# Nanobody design against a KOW domain-containing protein

The target is a KOW domain-containing protein: MKFTTGKYVEVNGTKFYQGERVQVVSKSGQGYVGRIIDIDDNSIHLNVIGISWEIQAFFDTIEYIGRAE

The starting nanobody, numbered sequentially rather than by an antibody scheme: QVQLQESGGGTVQPGGSLKLSCSAAPELIKIVNTMGWFRQAPGQEREFVAGIRLSSGYAYYADSVKGRFTISRDNAMNAVYLQMNSVKAEDTAVYYCAASRGFGRSSGYGAVDYWGQGTQVTVSS

Structure prediction before any mutation:
Amino acid sequence: MKFTTGKYVEVNGTKFYQGERVQVVSKSGQGYVGRIIDIDDNSIHLNVIGISWEIQAFFDTIEYIGRAE
Amino acid sequence: QVQLQESGGGTVQPGGSLKLSCSAAPELIKIVNTMGWFRQAPGQEREFVAGIRLSSGYAYYADSVKGRFTISRDNAMNAVYLQMNSVKAEDTAVYYCAASRGFGRSSGYGAVDYWGQGTQVTVSS
Repeated sequence: MKFTTGKYVEVNGTKFYQGERVQVVSKSGQGYVGRIIDIDDNSIHLNVIGISWEIQAFFDTIEYIGRAE
Repeated sequence: QVQLQESGGGTVQPGGSLKLSCSAAPELIKIVNTMGWFRQAPGQEREFVAGIRLSSGYAYYADSVKGRFTISRDNAMNAVYLQMNSVKAEDTAVYYCAASRGFGRSSGYGAVDYWGQGTQVTVSS
């Protein structure tokens, strides 16, 4: 039995938790692969491969989010 | 027009302290969500130092400066500061203020949309 606690965002029935690696694609076509380092009311914050500071991705700019392993 | 302006650079002895300031134009502060500091030593690529979320004040740092540098903000002054303590020779660089509009809105290097002109910090005995 495994319990998971912490912040998450739910998209179409799928939960993405803080600490997970995700692919996000914006409505303008910009895409990143990174780890979710925080989630707030209107955005996720990512640590993106190849980018040294965190990237804030607002929910209203996201076209696609999926788990990346 | 002009968006970010750094100040406070100078020469400091190893182990000493220095505080950098970055002033943001009022119209800029309305559209950016993150500000921070990068630095570039001669012959090196520009590297991240510290960042701060403007909405919450949450601060984060490159490993090389954790515990020695502190980033902070002053919303009333539209300013971000970098307190540099216990400085080392390796901290010698031009320090740049940076700001980002966020994912899907940014087009620059490392998702930086606005750069300051830079301020020189020299750690010298």

All structures and binding outcomes here are computed predictions, not laboratory measurements.

1. Ser106→Asn with Gly110→Asn, both in CDR3, ranks higher than the starting design and becomes the reference. Both positions keep their backbone hydrogen bonds, to target Gln30 and Trp53 respectively. Asn106 adds hydrogen bonds to target Gln30 and Tyr32, while Asn110 packs against target Ile51 and Ser52 and hydrogen-bonds to the latter. Amides can both donate and accept hydrogen bonds, which may suit these polar partners, though neither mutation is tested alone.

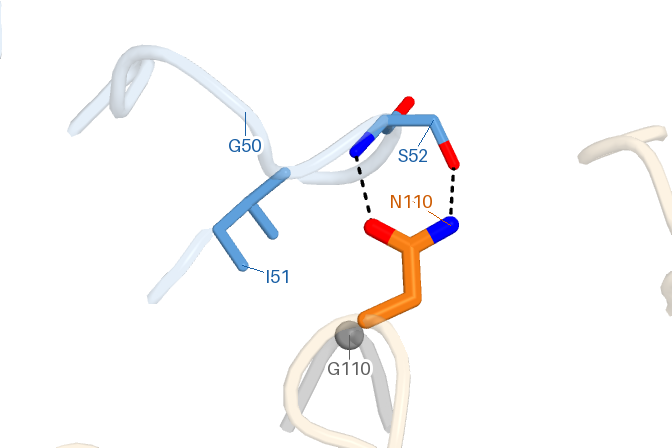
Gly110→Asn beside target Gly50, Ile51 and Ser52, with the old residue gray, the new one orange and the target blue. Dashes in these pictures mark polar contacts in a single prediction; some don't hold up in repeat predictions, and the text doesn't count them.

2. Asn33→Gln with Gly36→Ser, in CDR1, ranks far lower. In the reference, Asn33 rests against target Gln56 and Phe58, and Gly36 only grazes target Trp53. The candidate cannot be placed reliably on the target. Either enlarged residue might crowd the interface.

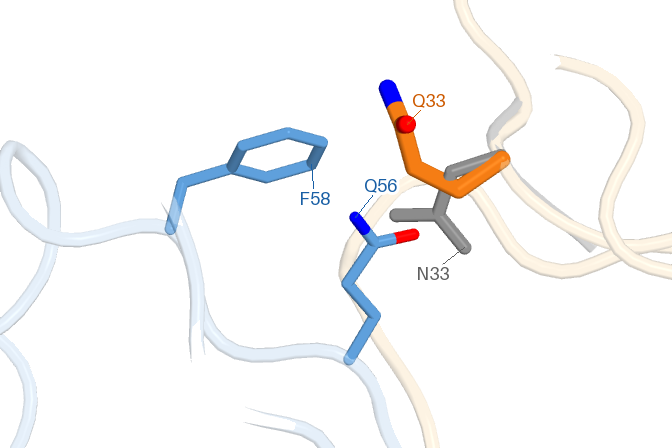
Asn33→Gln overlaid on the reference pose, with target Gln56 and Phe58.

3. Tyr58→Arg, in CDR2, is predicted to strengthen binding and is carried forward. The tyrosine hardly reaches target Glu54, whereas the arginine forms a salt bridge with target Asp38. Binder Arg53 already pairs with these acidic residues, and another positive charge appears to suit the patch, even though binder Asn110 stops packing against target Ser52.

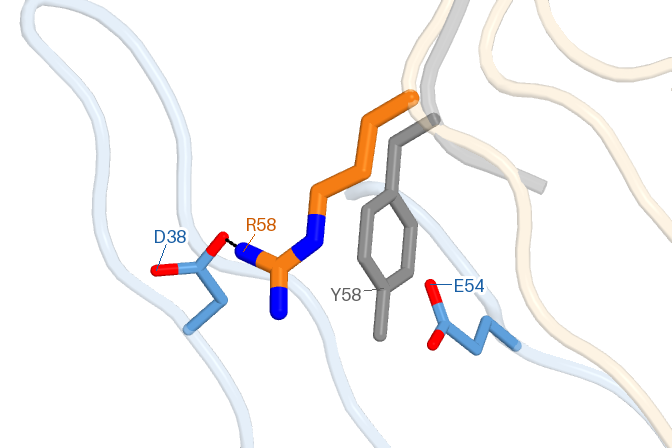
Tyr58→Arg with target Asp38 and Glu54.

4. Asn106→Leu ranks far lower than the reference. Leucine is close to asparagine in size, but its side chain cannot hydrogen-bond to target Gln30 or Tyr32, and the model finds no convincing binding arrangement. This suggests that the position needs polar groups as well as a suitable shape.

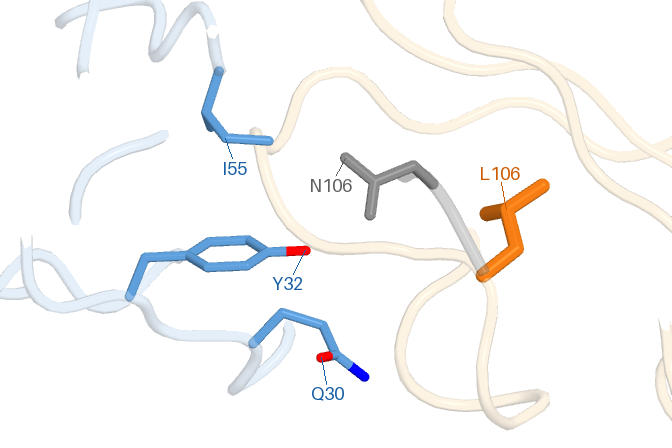
Asn106→Leu with target Gln30, Tyr32 and Ile55.

5. Tyr60→Ile in CDR2 with Phe103→Ser in CDR3 is predicted to weaken binding greatly. Tyr60 lies against target Trp53 and Glu54 and hydrogen-bonds to the Glu54 backbone. Phe103 fills a largely hydrophobic pocket formed by target Val24, Val25, Ser26, Tyr32, Ala57 and Ile62, and makes a backbone-to-backbone hydrogen bond with target Gln56. With both rings removed, the pose is uncertain, and either loss could be responsible.

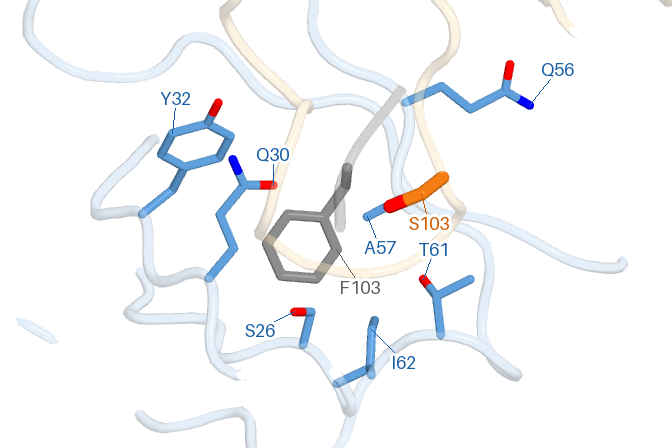
Phe103→Ser overlaid on the reference pose, with target residues including Ser26, Tyr32, Ala57 and Ile62.

6. Ser100→Lys, in CDR3, ranks much lower. The small serine sits against target Trp53, and the lysine version has no dependable pose. A long, charged side chain probably cannot be accommodated so close to that ring.

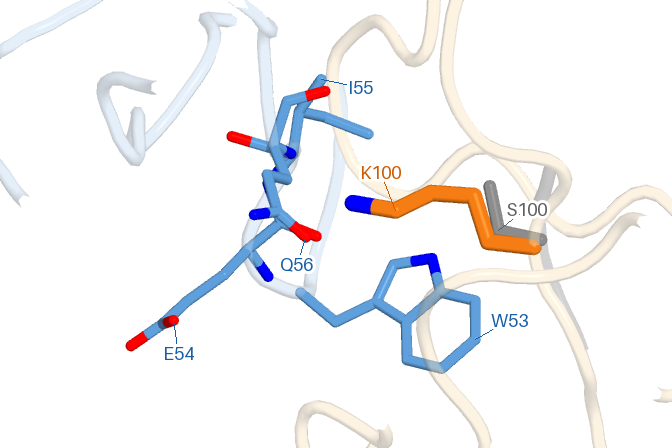
Ser100→Lys overlaid on the reference pose, with target Trp53, Glu54, Ile55 and Gln56.

7. With Asn33→Ser and Asn106→Lys, the candidate ranks lower. Ser33 keeps the contact with target Phe58 but loses the one with Gln56. Lys106 only brushes target Gln30, giving up the hydrogen bonds to it and to Tyr32. Binder Asn110 packs against target Ser52 again, but both mutated sites lose contacts, and either could explain the drop.

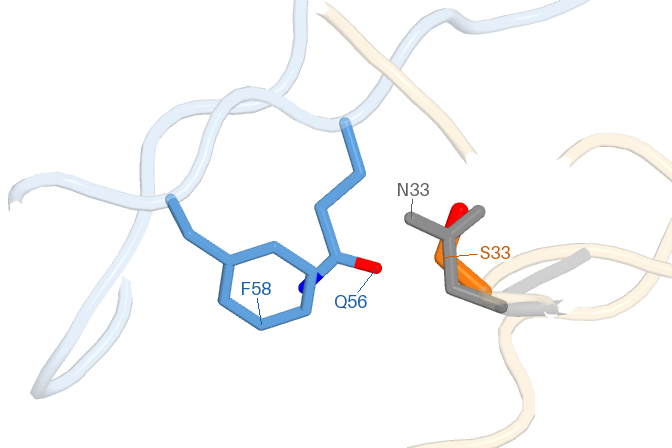
Asn33→Ser with target Gln56 and Phe58.

8. Gly36→Ser with Val112→Trp, the latter in CDR3, is predicted to weaken binding sharply. Val112 packs against target Trp53, which Gly36 just reaches, and enlarging both leaves no credible pose. Crowding around the target's ring is a plausible cause. Gly36→Ser also appears in candidate 2, but always with a partner, so its own effect is unknown.

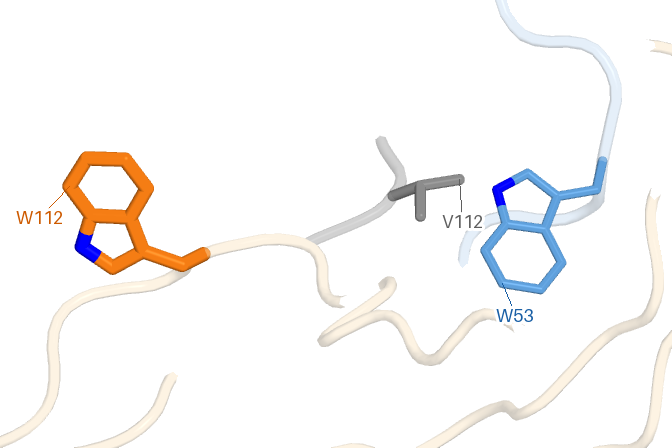
Val112→Trp overlaid on the reference pose, with target Trp53.

9. Phe103→Trp alone ranks far lower. The tryptophan occupies the same pocket, keeps the backbone bond to target Gln56 and also reaches target Ile55, so its own contacts do not explain the drop. Elsewhere, binder Ala98 gains contact with target Trp53, while Asn106 loses side-chain hydrogen bonds to target Gln30 and Tyr32. The larger ring may disturb how the rest of CDR3 sits.

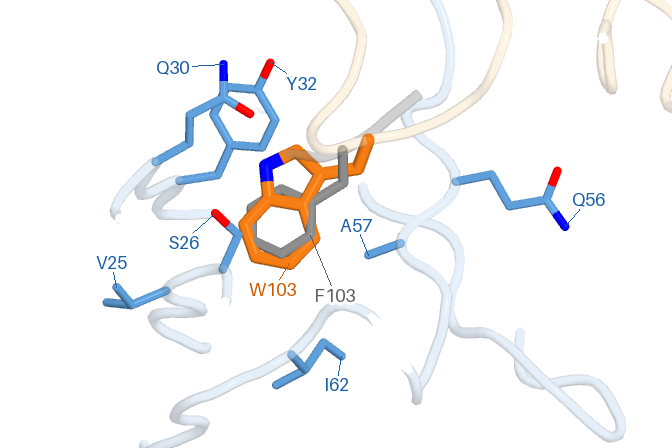
Phe103→Trp with target residues including Val25, Gln30, Tyr32, Ala57 and Ile62.

10. Gly36→Phe with Ser100→Ala falls far below the reference in rank, with no reliable pose. The first mutation adds a ring where glycine skims target Trp53, and the second removes a hydroxyl from a residue lying against that same tryptophan. The added bulk seems the likelier problem, but the pair does not isolate it.

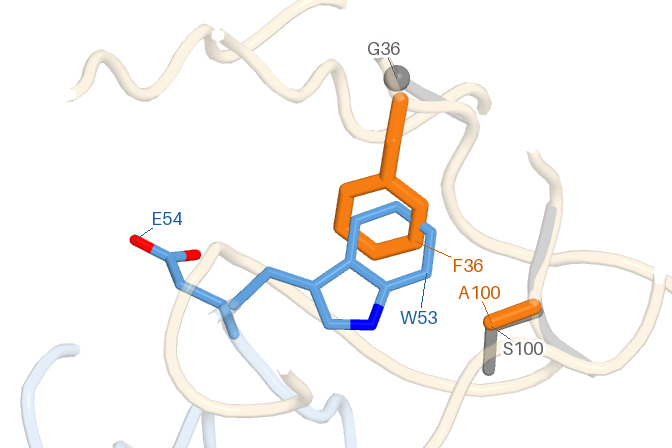
Gly36→Phe and Ser100→Ala overlaid on the reference pose, with target Trp53 and Glu54.

11. For Arg53→Thr in CDR2 with Val112→Phe, predicted binding is much weaker. Binder Arg53 forms salt bridges with target Asp38 and Glu54, packs against Asp38 and His45, and hydrogen-bonds to the histidine. Threonine has neither the charge nor the reach for this role, and phenylalanine may be too large for the valine's place beside target Trp53. The model cannot settle on a pose, and either mutation may be the cause.

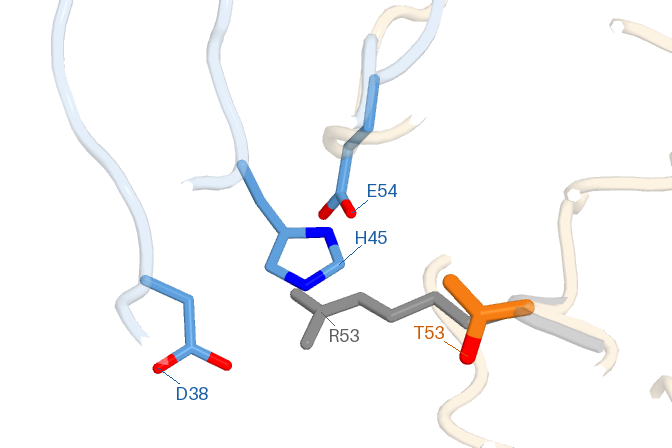
Arg53→Thr overlaid on the reference pose, with target Asp38, His45 and Glu54.

12. Ala99→Leu with Phe103→Lys, both in CDR3, ranks far lower. Ala99 has only marginal contact with target Trp53, while Phe103 fills the hydrophobic pocket. The candidate yields no trustworthy complex. Burying a charge in that pocket would probably be costly, although the larger residue at 99 may contribute too.

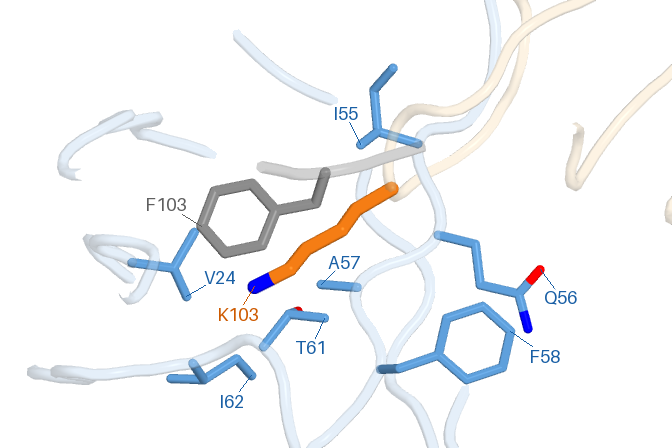
Phe103→Lys overlaid on the reference pose, with target residues including Val24, Ile55, Ala57 and Ile62.

13. Asn33→Thr with Thr34→Asn, in CDR1, ranks higher and becomes the reference. The partners stay the same: position 33 packs against target Gln56 and Phe58, and position 34 against target Trp53. Binder Phe103 additionally touches target Gln30. A subtle improvement in fit is possible, but the contacts give no clear explanation and do not show which mutation matters.

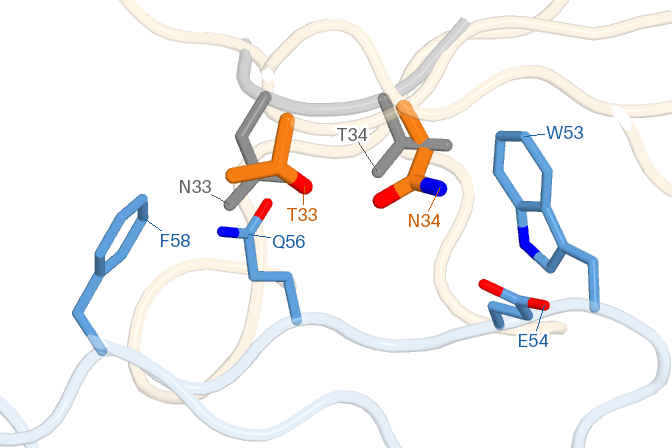
Asn33→Thr and Thr34→Asn with target Trp53, Glu54, Gln56 and Phe58.

14. Tyr109→Arg, in CDR3, ranks about level with the reference and is not kept. Neither side chain makes lasting contact with the target, though binder Ala111 now packs against target Ile55. Unlike the arginine at binder position 58, this one finds no acidic partner on the target, which may be why the charge brings no benefit.

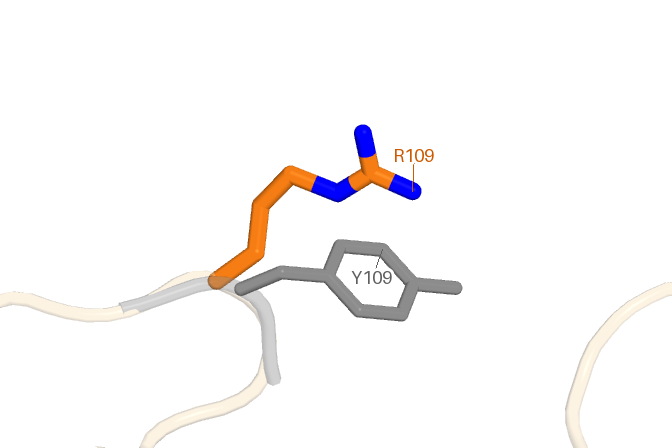
Tyr109→Arg, with no target residue near enough to draw.

15. Val32→Ala, in CDR1, leaves predicted binding essentially unchanged, and the reference stays. Despite being next to Thr33, this binder position makes no persistent target contact with either side chain, so trimming it presumably costs the interface little.

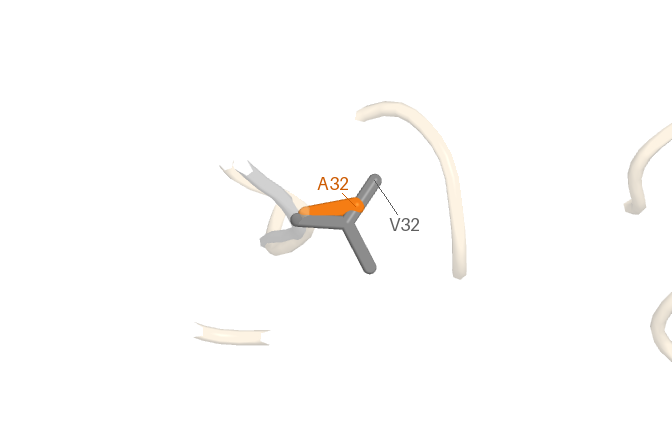
Val32→Ala, with no target residue within drawing range.

16. Leu54→Trp in CDR2 with Tyr109→Arg ranks about the same and is not adopted. Neither position engages the target consistently, before or after. Binder Ala111 gains a backbone hydrogen bond to target Trp53 and packing against Ile55, while Asn106 loses a hydrogen bond to target Gln30. As Tyr109→Arg is neutral alone, the tryptophan seems to add little.

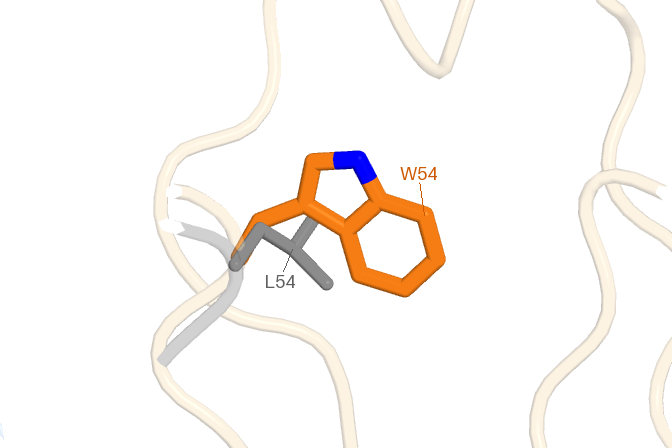
Leu54→Trp, with no target residue close enough to show.

The best design overall is candidate 13, which carries Asn33→Thr, Thr34→Asn, Tyr58→Arg, Ser106→Asn and Gly110→Asn. It ranks far higher than the starting design, and its interface is predicted with confidence.

Its sequence is: QVQLQESGGGTVQPGGSLKLSCSAAPELIKIVTNMGWFRQAPGQEREFVAGIRLSSGRAYYADSVKGRFTISRDNAMNAVYLQMNSVKAEDTAVYYCAASRGFGRNSGYNAVDYWGQGTQVTVSS

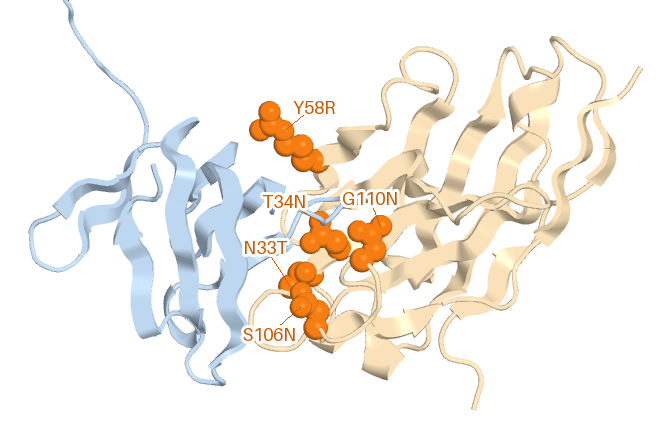
The final complex, with the target pale blue, the binder pale orange and the side chains that differ from the start as orange spheres.

The predictions favor a binder that fits closely around target Trp53, using Asn34, Tyr60, Ser100, Val112 and the framework residues Phe38 and Phe48. They also favor phenylalanine at binder position 103, in the pocket lined by target Val24, Val25, Tyr32, Ala57 and Ile62, where even tryptophan ranks far lower.

Around these contacts, the preferred side chains are polar. Arginines at binder positions 53 and 58 complement target Asp38, with Arg53 also reaching Glu54. Asparagines at 106 and 110 hydrogen-bond to target Gln30 and Tyr32, and to Ser52, respectively. Compact Thr33, introduced together with Asn34, rests against target Gln56 and Phe58.

The predictions disfavor replacing Phe103, removing the amide at 106 or putting lysine at 100. Added bulk at binder positions 36, 99 and 112 and the loss of Arg53 or Tyr60 also look risky, though that evidence comes only from paired mutations. The changes tried at binder positions 32, 54 and 109, which lack stable target contacts, offer no predicted gain.